The target was a copper-binding protein MbnP-like domain-containing protein from Bacteroidota.

Target sequence: MKKLITLLMLAITGLTVSAKPNPGDPKKAAKTGTVAVHFKNVMDGKALKLNDSLSLYQNANGDDLKITTFKYYISNVSLIAKNGDKIAIPDSYFLVNAADSTTLNQQITNIPEGKYTGITFTIGVDSLRNFAGAQTGVLDPAKGMFWSWNSGYIFVKLEGESPKSTAKKNRLTFHIGGAKAPNNTIRTFTQKLPKTLKINDGKLPELELIANAGALFQGKTTVDFAKLNFTMGGPNSVVVADNYADGLFKITKVKN

Starting minibinder sequence: GVSERMIQFVRKLLRFAREAGMTFEEAADAVRDFIADQMVNPGITDEELDELLEELRAEYERMR

Structure prediction before any mutation:
């Protein structure tokens, strides 16, 4: 019955056209808004000052330190709508450099209008981008967060000095990266927002995000700089990433 | 052979290990582990890496 098969093929072809304009159809030209994100870098509740000659910081082990570099990636941002839907924001990659004040106030754009009660994002750069070679923009190797074309990005970088460090010049070198098993250091942050975020075209709500450098050194493992003062992949990078997975970031304020 | 880009990257890793105060044997192990654990298709065999690391021993031990 070739005529019956042809009719079924036409019916199947006709069914590929969406004939169901019910709730859930993609909205054409949906309105979007923007949220401003203010990054506040701290060391265990104290404002972070880089290169402070009068070191006022201690890690959880009581080791004195001076921090000279603090940089981190946030990527793959999703917002949790009031109804529970997870809304992914495309191409959402952000680099914060504590030494560069222009990175402390950034914007997440192209957010569908609505009300949001939560946020989730990657601490780092996703596996796909890590092995796609050199990128541009915030992923540009010139930003100093790139190992190589075959090993990818540094996700969290902390450099400094501690009298307790056994490295040359008492250096601290925490370059946390790697997207390949068994030592994958990509982590996910998720939080309920302290107040409903309202995204409307023409308004600019604000989030305050605290980033705690001290979170690298406490949590699952208290870091002793005499024993751990350097990372170059491997299990020690996982120790530090497991520490900061839950403690690095906190959103403390929503201003609509 | 081993590309100049890979040779320079191995030197970079050795300098990081030297700054951490590692012996050459510790640094060589750290470099082997990094390449095995973190790199995809590095373009160097274990034997080639061992030869390269041994060629760089004297350079490593002179690093400040």
């Amino acid at each position: 019955m070739k005529k019956l098969i042809t009719l079924l093929m036409l019916a199947i072809t006709g069914l590929t056209v969406s004939a169901k304009p019910n709730p859930g159809d993609p909205k054409k030209a949906a309105k979007t808004g923007t949220v401003a994100v203010h990054f506040k870098n701290v060391m265990d509740g104290k404002a972070l000052k880089l290169n402070d000659s009068l070191s006022l910081y201690q890690n959880a082990n009581g080791d004195d330190l001076k921090i000279t570099t603090f940089k981190y990636y946030i990527s793959n941002v999703s917002l949790i709508a009031k109804n529970g839907d997870k809304i992914a924001i495309p191409d959402s990659y952000f680099l914060v450099n504590a030494a560069d004040s222009t990175t402390l106030n950034q914007q997440i754009t192209n957010i569908p209008e609505g009300k949001y009660t939560g946020i989730t994002f990657t601490i780092g750069v996703d596996s796909l981008r890590n092995f796609a070679g050199a990128q541009t923009g915030v992923l540009d190797p010139a930003k100093g967060m790139f190992w190589s074309w075959n090993s990818g990005y540094i996700f969290v970088k902390l450099e400094g000095e501690s009298p307790k460090s056994t490295a040359k010049k008492n250096r601290l070198t925490f370059h946390i990266g790697g997207a390949k098993a068994p030592n994958n250091t990509i982590r996910t942050f998720t939080q309920k927002l302290p107040k409903t975020l309202k995204i409307n075209d023409g308004k600019l709500p604000e989030l305050e995000l605290i980033a705690n450098a001290g979170a690298l050194f406490q949590g699952k493992t208290t870091v002793d700089f005499a024993k751990l003062n350097f990372t170059m992949g491997g299990p020690n990078s996982v120790v530090v990433a497991d520490n900061y997975a839950d403690g690095l970031f906190k959103i403390t304020k929503v201003k609509n | 052979g081993v590309s100049e880009r890979m040779i320079q990257f191995v030197r970079k890793l050795l300098r990081f290990a030297r700054e951490a105060g590692m012996t050459f044997e510790e640094a060589a192990d750290a470099v082997r582990d990094f390449i095995a654990d973190q790199m995809v298709n590095p373009g160097i065999t274990d034997e080639e890496l061992d030869e390269l690391l041994e060629e760089l021993r004297a350079e490593y031990e002179r690093m400040r």

All structures and effects described here were computed rather than measured, and real binding may differ.

D37->N rendered the binder far less potent at binding the target, according to the prediction. In the starting design, which served as the first template, D37 on helix 2 formed a hydrogen bond with the target's N183. The mutant could not be placed reliably on the target. Asparagine is about the size of aspartate and can also form hydrogen bonds, so the missing ingredient may have been the negative charge, which sat near the target's K180.

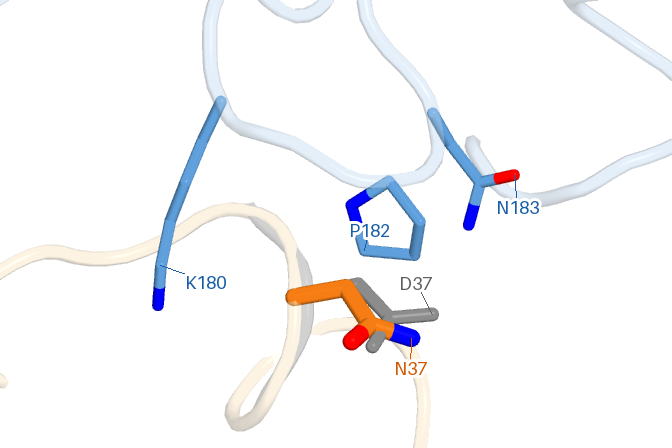
D37->N overlaid on the template's pose near target residues K180, P182 and N183, with the old side chain in gray, the new one in orange and the target's residues in blue. Only one of the repeated predictions is pictured each time, with dashes for its possible hydrogen bonds; the text follows the consensus of the predictions, so the two can differ.

L13->K, on helix 1, was expected to weaken the complex. Leucine had rested against the target's M232, whereas lysine only grazed M232 and W147. The binder's D37 and Q38 picked up contacts elsewhere, but these apparently did not make up for putting a charge beside hydrophobic side chains.

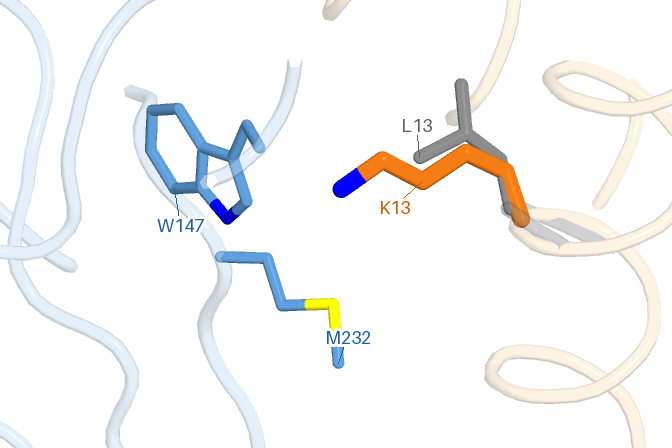
L13->K with target residues W147 and M232.

M39->N/V40->T probably impaired binding severely, as modelled. In the template, these loop residues lay against the target's N150 and F131, respectively, while their backbone formed hydrogen bonds with its K180 and N150. The mutant had no convincing binding position. More polar side chains may have unseated the loop, though the loss could not be assigned to either mutation alone.

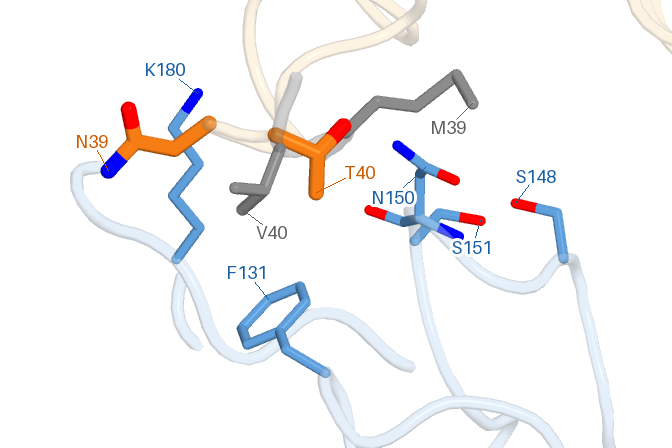
M39->N/V40->T overlaid on the template's pose, with target residues F131, S148, N150, S151 and K180.

F34->M sharply weakened predicted affinity. From helix 2, the phenylalanine had nestled among the target's W147, S151 and M232, and with methionine in its place the binder's position became uncertain. Both residues are hydrophobic, which suggested that this site depended on the bulk and flat shape of the ring.

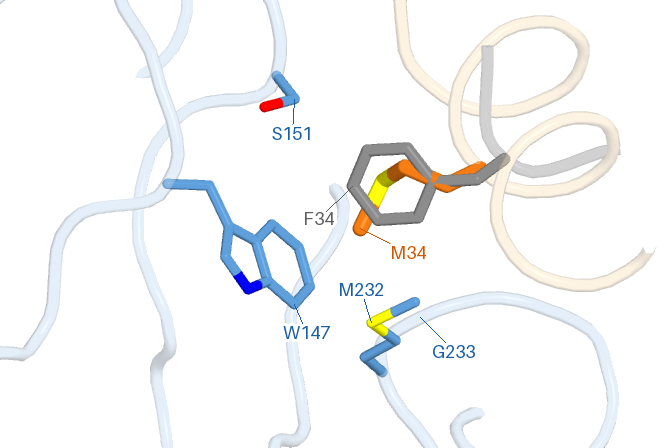
F34->M with target residues W147, S151, M232 and G233.

With A30->F, the binder was predicted to bind the target far more avidly. The small alanine on helix 2 had hardly reached the target's M232, but phenylalanine pressed against both M232 and F230. Covering this hydrophobic patch seemed to outweigh the loss of the binder's L13 contact with M232 and its D37 hydrogen bond to N183. This mutant became the template.

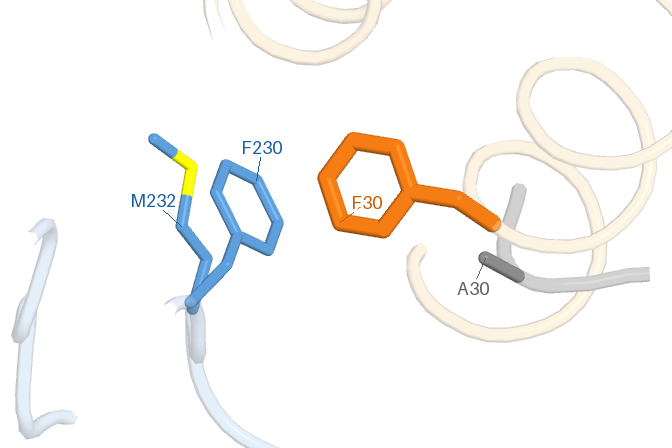
A30->F with target residues F230 and M232.

Computed binding strength for F9->N was lower than for the new template. On helix 1, F9 had leaned on the target's W147 and S148, while the smaller, polar asparagine only brushed S148 and N150. The binder's F16 also lost touch with the target's H175, and its N41 lost a hydrogen bond to N150, hinting that the ring helped seat more than its own corner of the interface.

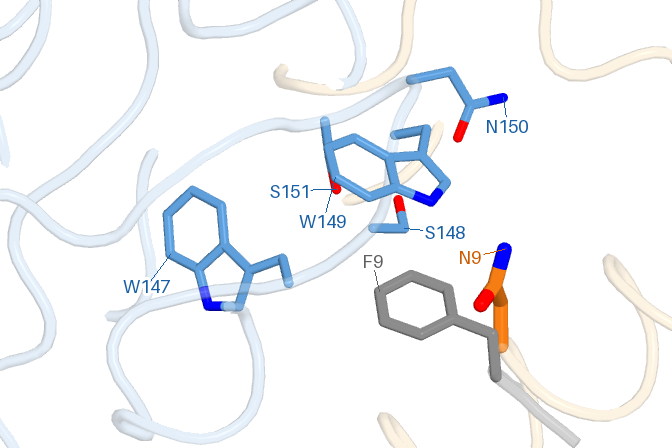
F9->N with the target loop from W147 to S151.

M6->Q left the binder much less potent in the prediction. M6, also on helix 1, had lain against the target's W149, and glutamine found no lasting contact. The two side chains are similar in length, so the likely problem was offering a polar amide to a tryptophan that had been covered by a nonpolar group. The binder's D37 regained its hydrogen bond to N183 without rescuing the mutant.

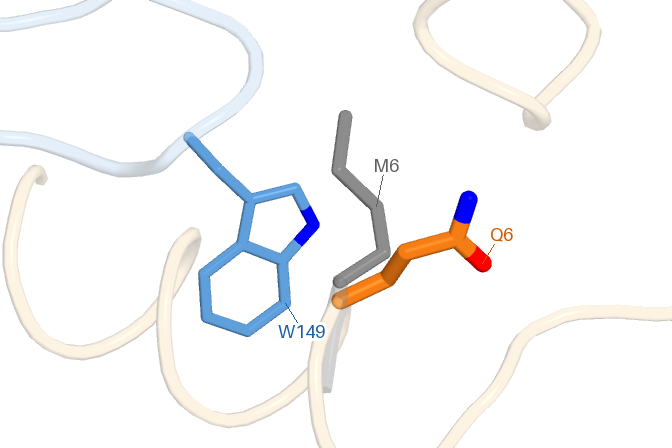
M6->Q with target residue W149.

F9->W/F34->L was expected to weaken the complex greatly. Tryptophan at position 9 kept the contacts with the target's W147 and S148, but leucine at 34 held only M232, giving up W147 and S151. That fitted the earlier sign that position 34 needed its ring, although the bulkier tryptophan could also have contributed.

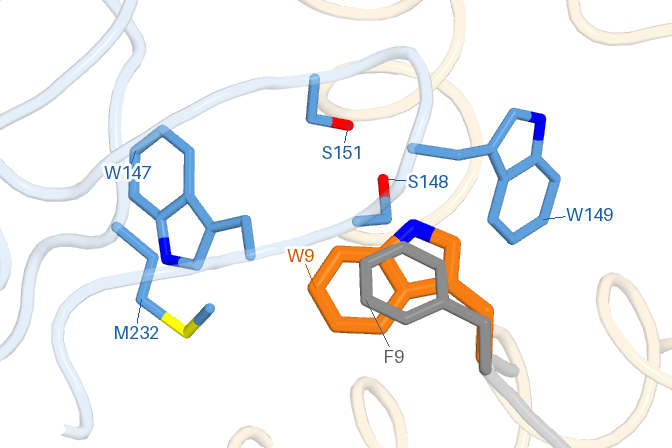
F9->W, from F9->W/F34->L, with target residues W147, S148, W149, S151 and M232.

D37->H/M39->N probably did heavy damage to binding, going by the prediction. Position 37 touched the target only lightly before and after, but lost its negative charge. N39 still met the target's N150, yet lacked the backbone hydrogen bond to K180. Farther away, the binder's R5 and F16 slipped off the target's W149 and H175, respectively. Both mutated positions had featured in earlier losses, and their effects could not be separated here.

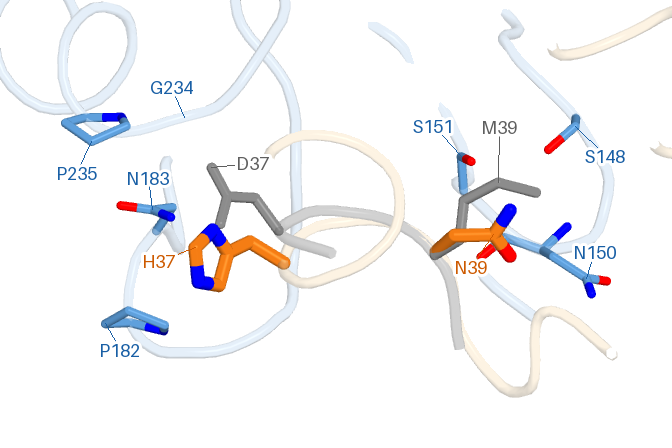
D37->H/M39->N with target residues including N150, N183, G234 and P235.

E19->D left predicted affinity about as it was. Glutamate on helix 1 had rested against the target's R171 and formed a salt bridge with it. The shorter aspartate kept the salt bridge and traded the packing for a backbone hydrogen bond, so either acid seemed to serve. The template kept E19.

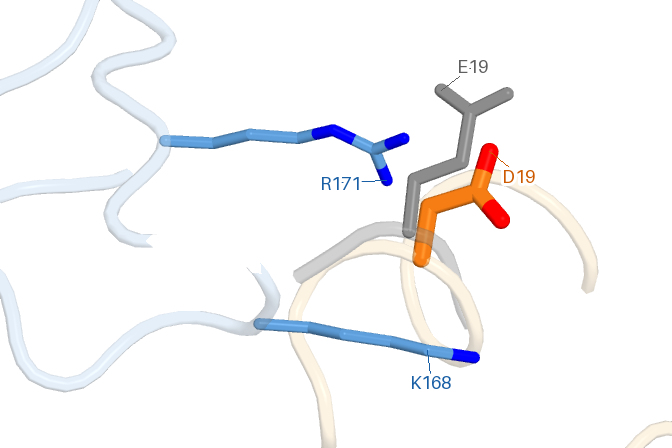
E19->D with target residues K168 and R171.

With E19->D/A36->S, the binder was modelled to bind much as before. This time D19 made the backbone hydrogen bond to the target's R171 without the salt bridge, suggesting that the bridge counted for little. Position 36 on helix 2 bonded to the target's K180 through its backbone, which serine did just as alanine had. Neither mutation was carried forward.

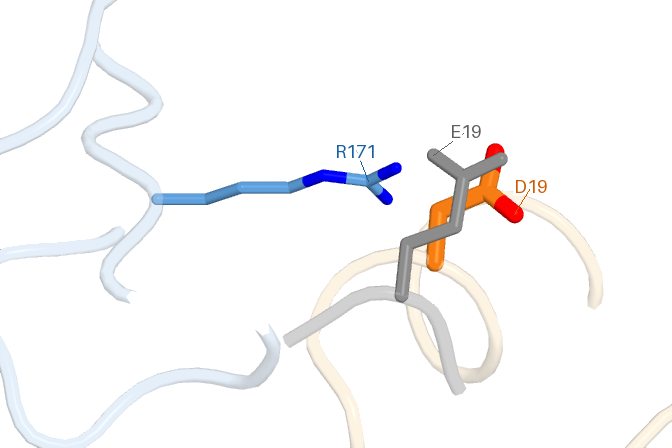
E19->D, from E19->D/A36->S, with target residue R171.

Predicted binding strength for K12->E/G21->N was higher than for the template. K12 on helix 1 had only skimmed the target's F146 and W147, and glutamate made no consistent contact. In the loop between the helices, G21 had scarcely reached the target's K168, whereas asparagine settled against A167 and K168 and formed a hydrogen bond with the backbone of T166. The binder's D37 also recovered its bond to N183. The new loop contacts offered the more visible explanation, but neither mutation was tested alone. Both entered the template.

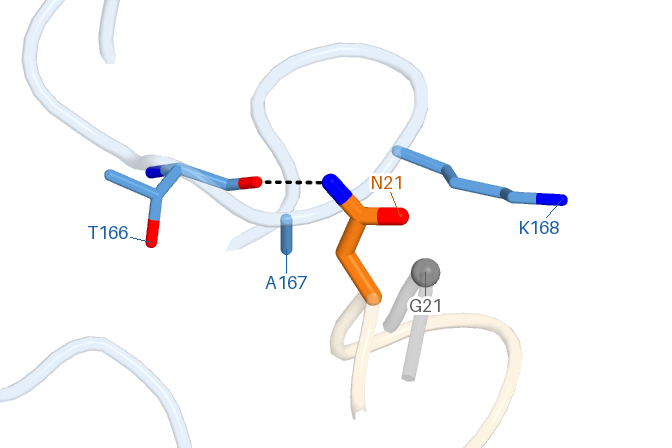
G21->N, from K12->E/G21->N, with target residues T166, A167 and K168.

Q38->N made the binder more potent, as computed. Both amides sat against the target's W147 from helix 2, but asparagine, shorter by one carbon, also formed a hydrogen bond with the backbone of the target's M232. Nearby, the binder's D37 came to rest on G234, while its M39 moved off N150. The shorter side chain presumably put the same polar group at a better distance from its partner. This mutant became the template.

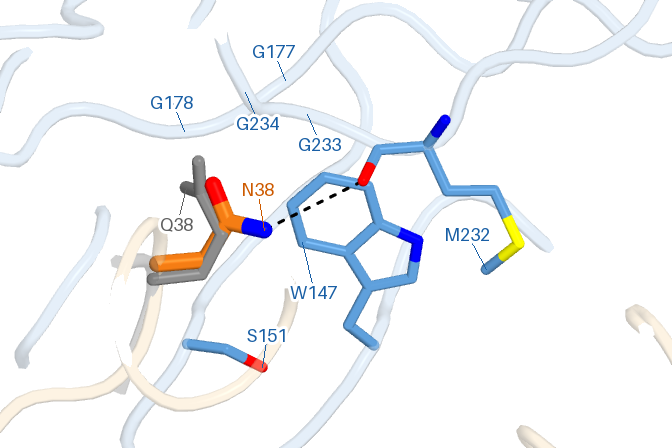
Q38->N with target residues including W147, S151, M232 and G233.

A36->D was expected to leave the complex essentially unchanged. The backbone hydrogen bond to the target's K180 persisted, and the acidic side chain added no contact of its own. As with serine, the backbone appeared to do the work, and the template kept alanine.

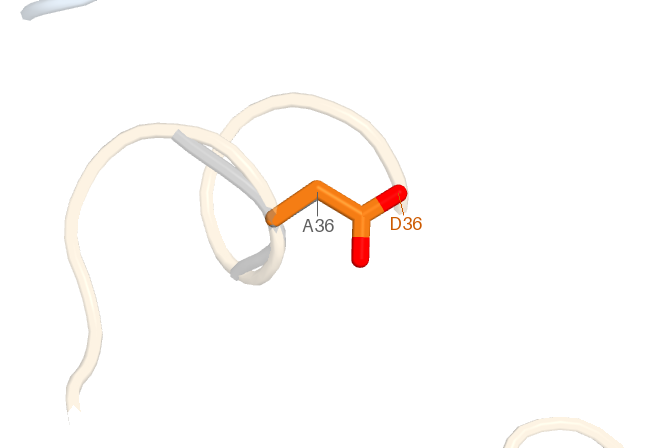
A36->D, with no target residue close enough to be drawn.

R18->A/A36->E probably made little difference to modelled binding. R18 on helix 1 had lain against the target's K168, bringing like charges together. Alanine removed that repulsion along with most of the contact, and the two effects may have cancelled. E36 kept the usual backbone bond to the target's K180. The template stayed as it was.

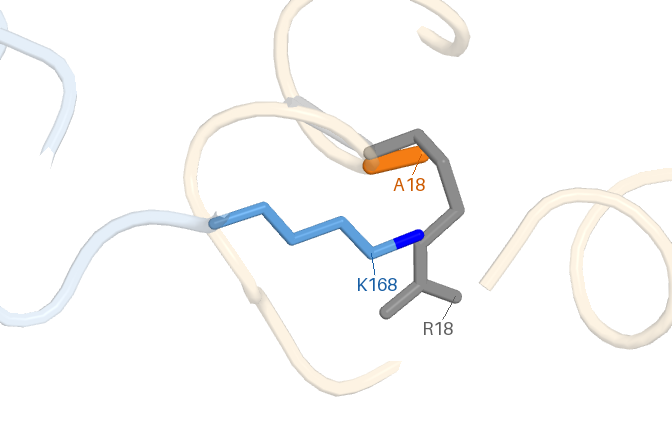
R18->A, from R18->A/A36->E, with target residue K168.

F30->N weakened predicted affinity. Where the ring had covered the target's F230 and M232, asparagine made only glancing contact with F230. Together with the earlier result for alanine, this pointed to a need for a large hydrophobic side chain at position 30, and F30 was kept.

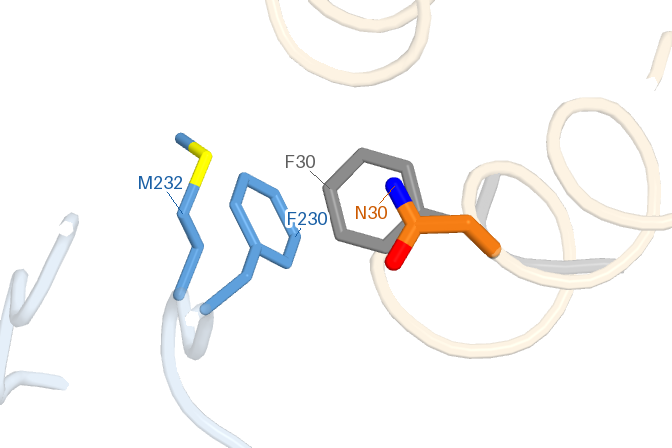
F30->N with target residues F230 and M232.

The best design overall was A30->F/K12->E/G21->N/Q38->N. It had a confidently predicted interface and was expected to bind far better than the starting design.

Final sequence: GVSERMIQFVRELLRFAREANMTFEEAADFVRDFIADNMVNPGITDEELDELLEELRAEYERMR

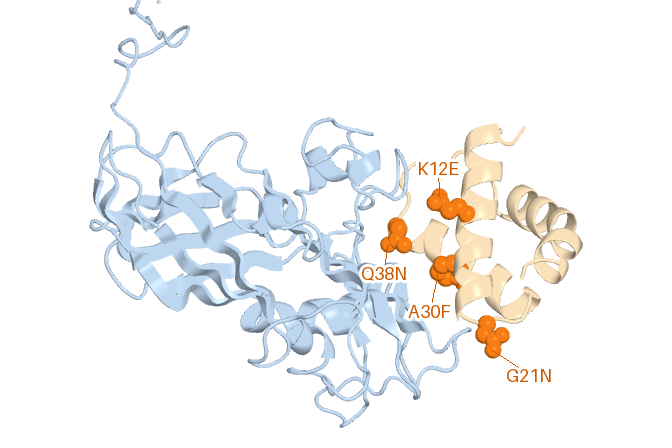
The whole final complex, with the target in pale blue, the binder in pale orange and the side chains that differ from the start as orange spheres.

For this target, the predictions favored aromatic rings over its hydrophobic surface. The binder's F30 covered the target's F230 and M232 alongside F16, its F34 spanned W147 and M232, and its F9 lay against W147 and S148. Nonpolar residues at binder positions 6 and 13 also fared better than the polar or charged replacements tried.

Around that core, the predictions favored short polar side chains: a negatively charged aspartate at 37 near the target's K180 and N183, and an asparagine at 38 that could reach the target's backbone. Asparagine at 21 reached the backbone too, though its benefit was seen only together with E12. The binder's loop from M39 to N41 supplied backbone hydrogen bonds to the target's N150 and K180, and did best with hydrophobic M39 and V40 in place. Binder positions 18, 19 and 36 tolerated the substitutions tried.

The predictions argued against removing the rings at binder positions 9, 30 or 34, even for another hydrophobic residue in the case of 34. They also disfavored neutralizing D37, or swapping the nonpolar side chains that met the target's W149 and M232 for polar ones.